# Fitting an antibody to a greasy patch with an acidic rim

A surface that mixes oily and charged side chains poses a chemical problem. Its leucines, methionines and phenylalanines gain from being covered, while the aspartates and glutamates beside them pay for losing water unless they find a polar partner. A carrier domain-containing protein from Bowmanella presents such a surface, and the binder here is an antibody Fv.

Target sequence: MDIQTKLTELLSNVLSRPATDFNADTRLLGEMPDFDSMALMLLLTEVSQSFSLEVQDAGFDSETFYSVATLTDFIKKAKANA

Starting Fv: VH: QVQLVQSGAEVKKPGASVKVSCKASGYTFTDYTINWVRQAPGQGLEWIGVIFPEFSFTWLDQKFKDRVTITVDKSTSTAYMELSSLRSEDTAVYYCARYDLEEPKLDYWGQGTLVTVSS VL: EIVLTQSPATLSLSPGERATLSCRASESLTNDDYKRLNWFQQKPGQPPKLLIHAASTLESGVPSRFSGSGSGTDFTLTISSLEPEDFAVYFCQQALGIPLTFGGGTKVEIK

A model of the two together, with the target as the first chain:
Amino acid sequence: MDIQTKLTELLSNVLSRPATDFNADTRLLGEMPDFDSMALMLLLTEVSQSFSLEVQDAGFDSETFYSVATLTDFIKKAKANA
Amino acid sequence: QVQLVQSGAEVKKPGASVKVSCKASGYTFTDYTINWVRQAPGQGLEWIGVIFPEFSFTWLDQKFKDRVTITVDKSTSTAYMELSSLRSEDTAVYYCARYDLEEPKLDYWGQGTLVTVSS
Amino acid sequence: EIVLTQSPATLSLSPGERATLSCRASESLTNDDYKRLNWFQQKPGQPPKLLIHAASTLESGVPSRFSGSGSGTDFTLTISSLEPEDFAVYFCQQALGIPLTFGGGTKVEIK
Repeated sequence: MDIQTKLTELLSNVLSRPATDFNADTRLLGEMPDFDSMALMLLLTEVSQSFSLEVQDAGFDSETFYSVATLTDFIKKAKANA
Repeated sequence: QVQLVQSGAEVKKPGASVKVSCKASGYTFTDYTINWVRQAPGQGLEWIGVIFPEFSFTWLDQKFKDRVTITVDKSTSTAYMELSSLRSEDTAVYYCARYDLEEPKLDYWGQGTLVTVSS
Repeated sequence: EIVLTQSPATLSLSPGERATLSCRASESLTNDDYKRLNWFQQKPGQPPKLLIHAASTLESGVPSRFSGSGSGTDFTLTISSLEPEDFAVYFCQQALGIPLTFGGGTKVEIK
């Protein structure tokens, strides 16, 4: 399963939305009203676990969560450098 | 009981930096976020940024993005906020506050740290 | 960024009177029936004190003379009968978006 598809499944679960709500261009932080601080905490937890990342070491910030594409690209880079 | 204890008042000159600490106790530090808020004399409250201690993930208000660094030391349950390139308009009381993610609220606040910037 | 507008800026009243404070948001603060509007009290030299979260839920230890109501973009804090210790500044704060934002405050002062 590619990184974007896996991320889309995590977003679907965290936000209780169908996976079809998400594509590469989907804006996340600052655009979706239900993407709040709790959702962000849950998503950070799921990304850490599902991709085996040390989030505190990877350098995630608010710009990382701009869109599905930016988050996917960041995860790809973080895994390549792990 | 939940407590947030901040470092003492600071007097700084323009162009210097200040680092304020916020030691948390009485709860599981990584289960809550720490927000930084300031209040200039006679003014309202201004949000600076937040840190998710579990992940050292930060989100800063755009106006502070180039001058503020927020960090944590999980081993001491302490958050830090550093503001650089100080100006006179940065004179304010700086607060740390705990945010309850499940009941979206800033429920516990530090006592405040007065930072005075004068030449 | 969600803007909160409080009115009036100053409310001059006597002890025993009813105080009604308004907070209007630039967008709806209700998400899944959860109302993400909080109220704080602040006295000189002290940090803000949380009174109410979720528009109407009183924090532990807050007197029952305080109540909150409203939904969508319009919210109200009511103090049914002012006590001397209630003369302070009151802020609303939204917890829907990041950044968290505060209203400009309403000062409740002795007439």

All the structures and outcomes below come from computation, and none from experiment. Residues are numbered sequentially along each chain, not by an antibody convention.

In the starting model, heavy-chain Phe52, Phe55, Phe57 and Trp59, all in CDR-H2, cover a patch centred on the target's Leu40, Met41 and Leu44. At the rim, heavy-chain Lys65 forms a salt bridge with target Glu63, and light-chain Arg36 forms another with target Asp36. Each variant is built on the current lead and compared with it, beginning with this starting design.

## The heavy chain over the hydrophobic patch

In the variant combining heavy-chain F52L and T58E with light-chain N31Q, predicted recognition of the target is poorer. In the lead, Phe52 lies against target Ser37, Leu40 and Met41, while Thr58 grazes target Asp61 and Ser62, and Asn31 grazes Pro33 and Asp34. The variant cannot be placed reliably, so its contacts are unknown. Losing a ring and adding a carboxylate near Asp61 are both plausible costs.

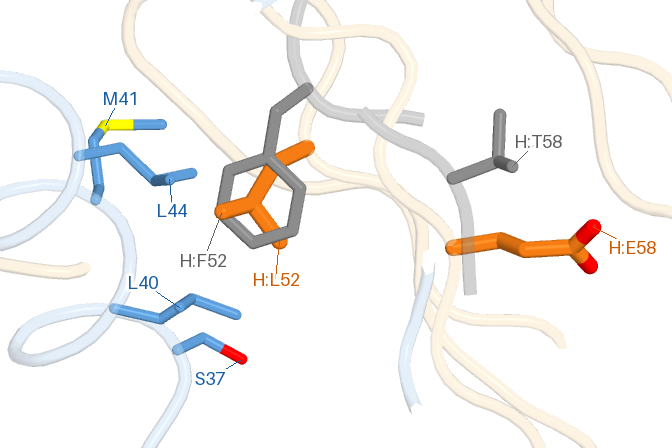
Heavy-chain F52L and T58E with target Ser37, Leu40, Met41 and Leu44, showing old side chains in gray, new ones in orange and target residues in blue. Each close-up shows one of several predicted models, with close polar atoms joined by dashes; only those that persist from model to model count as bonds in the text.

Heavy-chain F52L with W59V leaves the Fv a weaker predicted binder. Trp59 normally covers target Leu29 and Ser62, and valine has far less reach. With both aromatic side chains reduced to smaller aliphatic ones, the model finds no dependable binding mode.

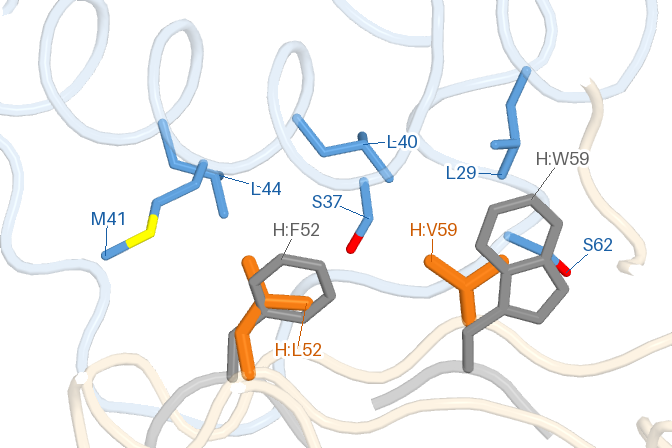
Heavy-chain F52L and W59V with target Leu29, Ser37, Leu40, Met41, Leu44 and Ser62.

The heavy-chain F52L and F57K form is expected to grip the target less tightly. Phe57 sits among target Leu40, Leu44, Phe60 and Phe65, also touching Asp61 and Ser62, and this largely oily setting probably suits lysine poorly. Placement is again uncertain. F52L is common to these three variants, which makes it a suspect, but it never appears alone.

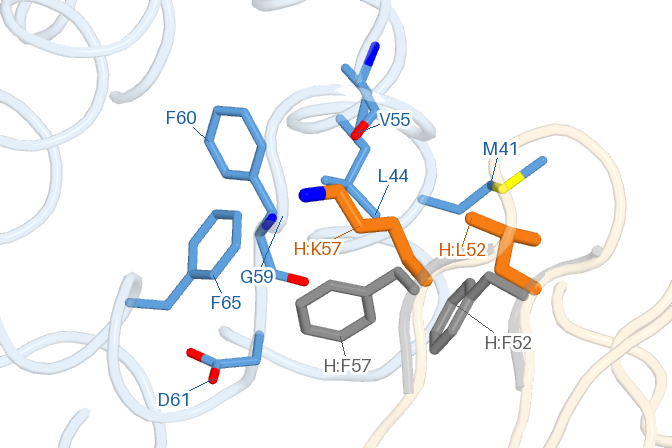
Heavy-chain F57K and F52L, laid onto the earlier pose, near target Met41, Leu44, Phe60, Asp61 and Phe65.

In the heavy-chain F55L and Y99S variant, modelled recognition is poorer. The lead's Phe55 rests on target Met41, Leu44, Thr45 and Val55, and Tyr99 in CDR-H3 meets target Ser37. Both replacements remove a broad ring that could cover surface, although without a trustworthy model of the complex their effects cannot be told apart.

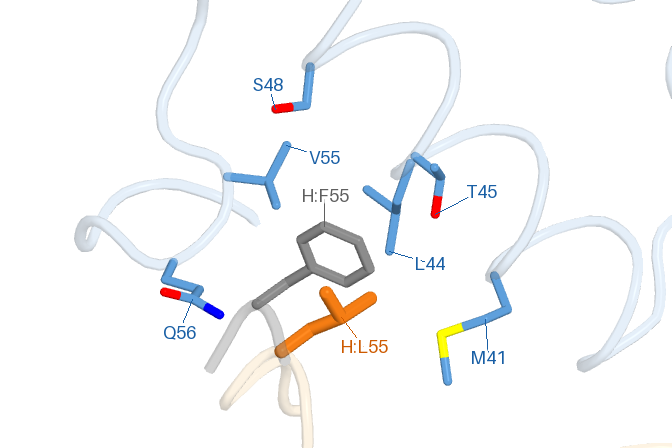
Heavy-chain F55L with target Met41, Leu44, Thr45, Ser48, Val55 and Gln56.

Heavy-chain W59N with L101V makes for weaker predicted binding. Asparagine puts a small amide where tryptophan covered target Leu29, and valine shortens a side chain that reached target Ser37, Met38 and Met41. Lost nonpolar coverage is a reasonable inference, but the position of this Fv is also unresolved. The starting design remains the current lead.

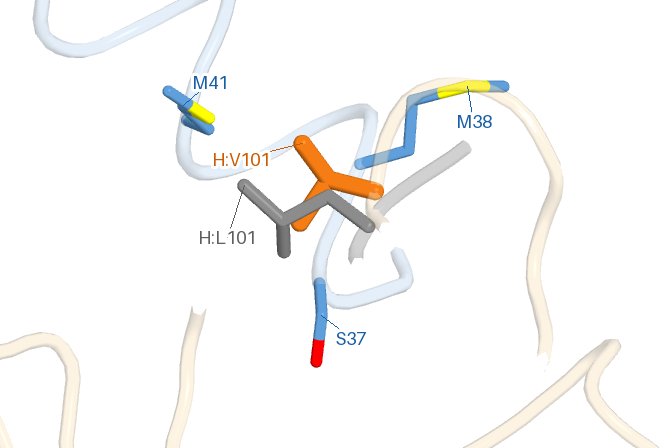
Heavy-chain L101V with target Ser37, Met38 and Met41.

## The edges of the site and the loop around target Asp34

The form with heavy-chain S56N and light-chain N31L is predicted to grip the target more tightly. Ser56 only brushed target Gln56, whereas the larger Asn56 settles against it. In CDR-L1, Leu31 turns a glancing approach to target Pro33 and Asp34 into steady contact with Asp34. Either may help by filling space at the edge of the interface, and both carry forward in the new lead.

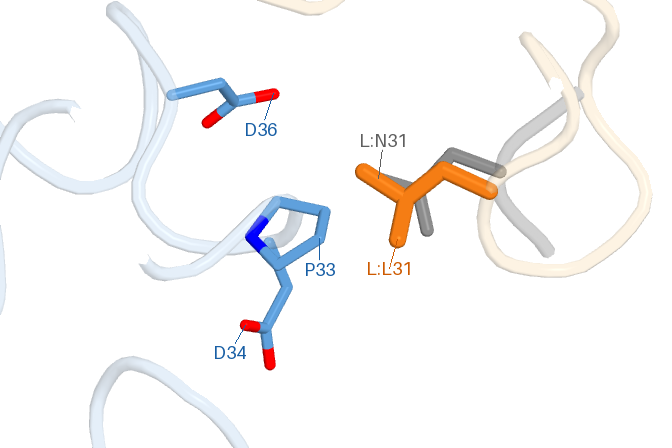
Light-chain N31L with target Pro33, Asp34 and Asp36.

In the light-chain A95N, I98V and P99R variant, computed recognition is far better. In the current lead Ile98 only skims target Ser37, but the smaller Val98 nestles against Leu29, Asp36 and Leu40. Light-chain Gly97 also gains a backbone-to-backbone hydrogen bond with target Pro33, while heavy-chain Asn56 loses its hold on Gln56.

Positions 95 and 99 make no lasting contact with the target before or after, yet they may reshape CDR-L3, especially as removing proline frees the backbone. The gain therefore belongs to the trio, which joins the lead.

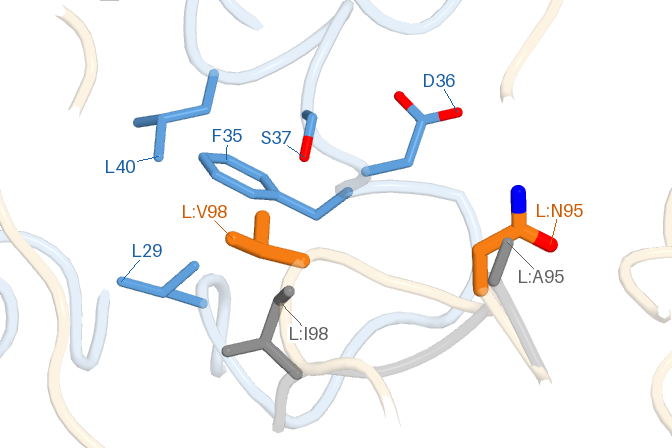
Light-chain I98V and A95N, with the old binder laid onto the new pose, near target Leu29, Phe35, Asp36, Ser37 and Leu40.

Light-chain R36Y, L96K and V98I together leave a far weaker predicted binder. Tyr36 has no positive charge and scarcely reaches target Asp36, so the salt bridge disappears. Lys96 loosens the contact Leu96 had with target Pro33, and the hydrogen bond from light-chain Gly97 goes too. Ile98 keeps valine's partners and adds target Ser37, which makes the lost polar interactions the more visible explanation.

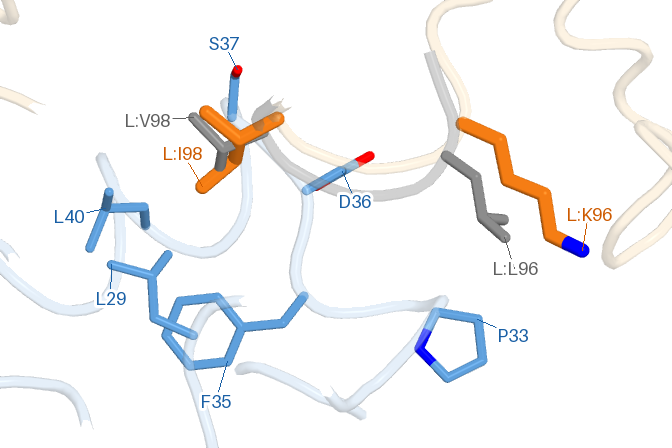
Light-chain V98I and L96K with target Leu29, Pro33, Phe35, Asp36, Ser37 and Leu40.

The form carrying heavy-chain E54R and light-chain L96R is modelled as gripping the target more tightly. Glu54 grazed target Gln56, and Arg54 instead grazes Met41, Thr45 and Val55. Arg96 trades leucine's firm contact with target Pro33 for slight ones with Pro33, Asp34 and Asp36. Heavy-chain Phe52 now reaches target Leu44, but light-chain Leu31 and Gly97 both lose their interactions with Pro33.

These contacts do not clearly explain the gain. Added positive charge may complement the acidic target, although neither arginine forms a salt bridge. Both replacements enter the current lead.

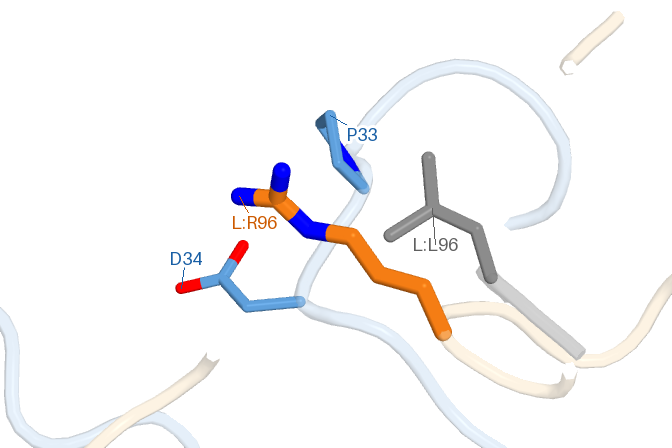
Light-chain L96R with target Pro33 and Asp34.

## Across the two chains, from target Pro33 to Phe65

In the heavy-chain F55Q and light-chain R96I variant, predicted recognition is poorer. Gln55 keeps target Leu44 and Val55 but gives up the ring's contacts with Met41, Thr45 and Phe60, and light-chain Val98 slips off target Leu40. Meanwhile light-chain Ile96 and Leu31 sit against target Pro33, the Gly97 hydrogen bond returns, and heavy-chain Glu102 meets target Met38. Those gains apparently do not offset thinner coverage of the patch, the lost charge, or both.

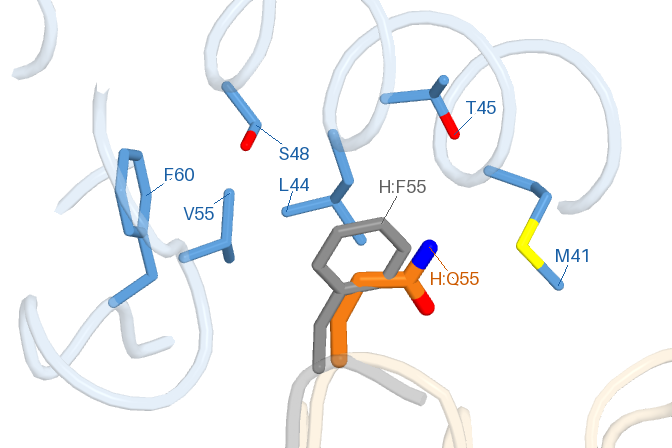
Heavy-chain F55Q with target Met41, Leu44, Thr45, Ser48, Val55 and Phe60.

Light-chain R36Y with V98I leaves the Fv a much weaker binder in the prediction. Again the salt bridge to target Asp36 dwindles to a faint touch, while Ile98 adds target Ser37. In the heavy chain, Arg54 and Glu102 pick up target Met41 and Met38, respectively, and Phe52 loses Leu44. So a large drop can occur without L96K. The broken salt bridge is the likelier cause, though crowding by isoleucine cannot be excluded.

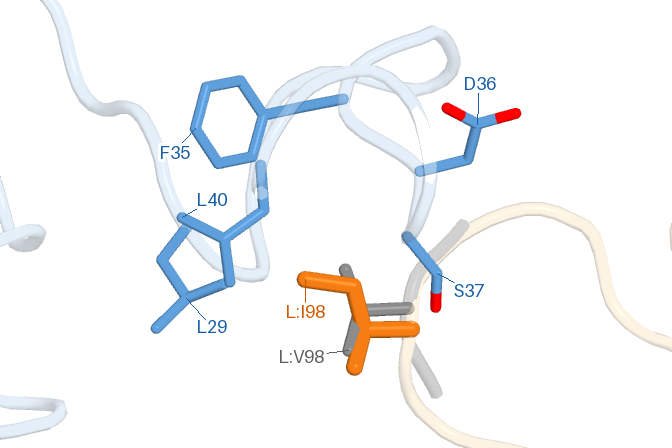
Light-chain V98I with target Leu29, Phe35, Asp36, Ser37 and Leu40.

The heavy-chain F57W and L101I form is expected to hold the target far less tightly, and the Fv shifts position. Trp57 abandons the whole niche that Phe57 occupied and merely brushes target Ala58. Ile101 loses leucine's hold on target Ser37, Met38 and Met41. Heavy-chain Phe52 and Phe55 and light-chain Val98 also shed contacts. Both replacements are hydrophobic, so shape is the probable trouble, whether the larger ring or isoleucine's branch near the backbone.

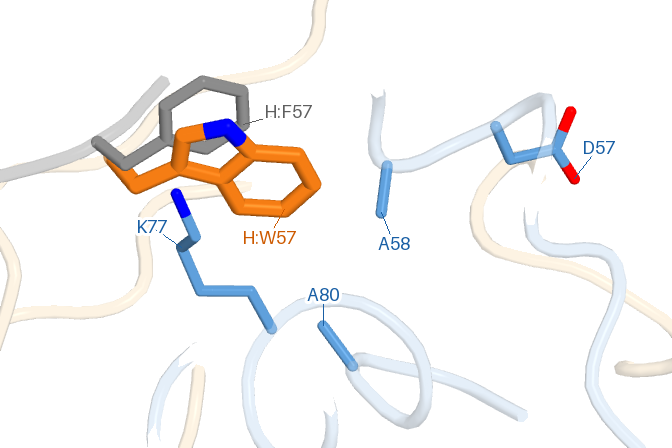
Heavy-chain F57W, with the old binder laid onto the new pose, near target Asp57, Ala58, Lys77 and Ala80.

In the variant with heavy-chain N56F and F57N plus light-chain L31N, computed recognition is far poorer. The ring moves from a well-enclosed position to one that only skirts target Phe60, and the leucine lying against target Asp34 reverts to asparagine. No reliable arrangement emerges, but a ring next door seems unable to compensate for these losses.

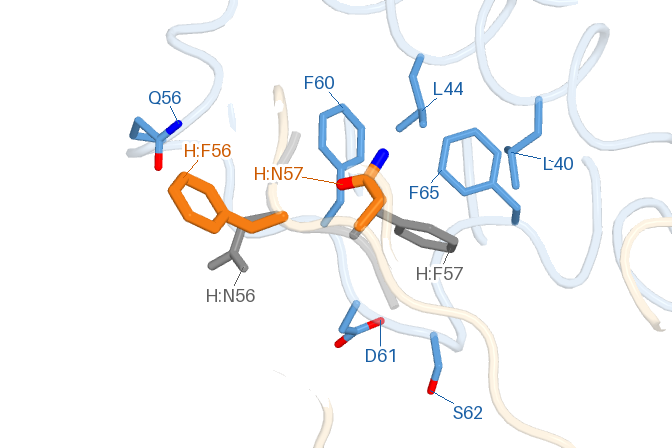
Heavy-chain F57N and N56F, laid onto the earlier pose, near target Leu40, Leu44, Gln56, Phe60 and Phe65.

Heavy-chain F55Y with light-chain G97S yields a weaker predicted binder. Tyr55 retains most of phenylalanine's partners and adds a hydrogen bond to target Thr45, but loses Phe60. Ser97, like glycine, hardly touches target Phe35 and Asp36. The new bond may not repay the cost of taking a hydroxyl out of water, or the loop may prefer glycine's flexibility.

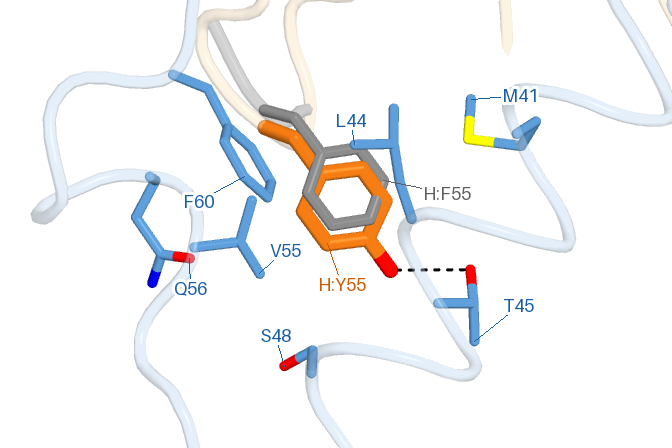
Heavy-chain F55Y with target Met41, Leu44, Thr45, Val55 and Phe60.

The form with heavy-chain F57T and light-chain G97H has a far looser predicted grip. Of phenylalanine's partners, Thr57 keeps only target Phe60. Heavy-chain Trp59 picks up target Leu40, Asp61 and Phe65, as though filling the vacancy, while Phe52 loses Leu44. His97 trades glycine's slight contacts for a firmer one with target Pro33. The missing ring probably matters, though histidine may contribute to the drop.

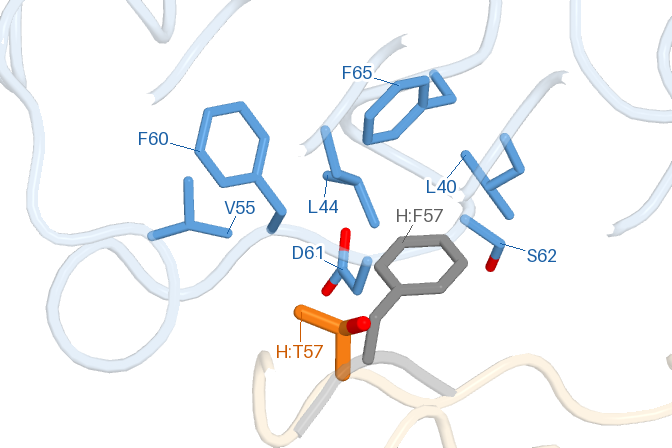
Heavy-chain F57T with target Leu40, Leu44, Phe60, Asp61, Ser62 and Phe65.

## The assembled interface

The best design overall carries heavy-chain E54R and S56N with light-chain N31L, A95N, L96R, I98V and P99R. Its predicted binding is far better than that of the start, and its interface is modelled with confidence.

Final Fv: VH: QVQLVQSGAEVKKPGASVKVSCKASGYTFTDYTINWVRQAPGQGLEWIGVIFPRFNFTWLDQKFKDRVTITVDKSTSTAYMELSSLRSEDTAVYYCARYDLEEPKLDYWGQGTLVTVSS VL: EIVLTQSPATLSLSPGERATLSCRASESLTLDDYKRLNWFQQKPGQPPKLLIHAASTLESGVPSRFSGSGSGTDFTLTISSLEPEDFAVYFCQQNRGVRLTFGGGTKVEIK

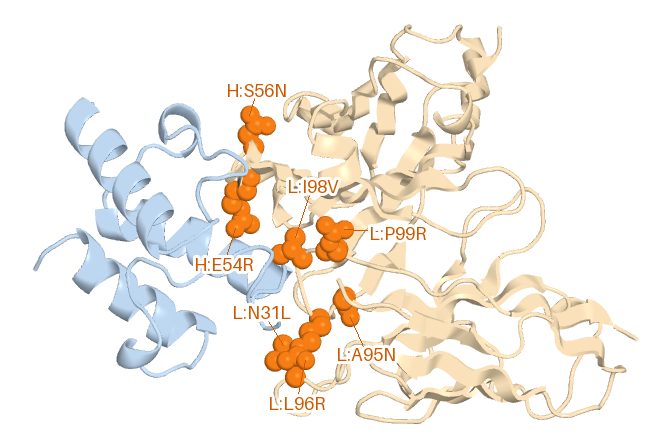
The final complex, with the target in pale blue, the binder in pale orange and side chains that differ from the start as orange spheres.

## What this target wants

The predictions favor aromatic cover for the hydrophobic patch: phenylalanine at heavy-chain 52, 55 and 57, with Trp59 over target Leu29. Heavy-chain Tyr99 meets target Ser37, and Leu101 extends the cover to Met38 and Met41. In the light chain, they favor a compact valine at 98 beside target Leu29 and Leu40, and leucine at 31 against Asp34.

At the acidic rim, the favored designs pair light-chain Arg36 with target Asp36 and heavy-chain Lys65 with Glu63. Further arginines at heavy-chain 54 and light-chain 96 and 99 accompany predicted gains without forming salt bridges.

Since replacements always come in groups, these preferences are inferences. The predictions argue against shrinking the CDR-H2 rings, making them polar, enlarging heavy-chain Phe57 or removing the charge facing target Asp36, even when a new contact or hydrogen bond comes in exchange.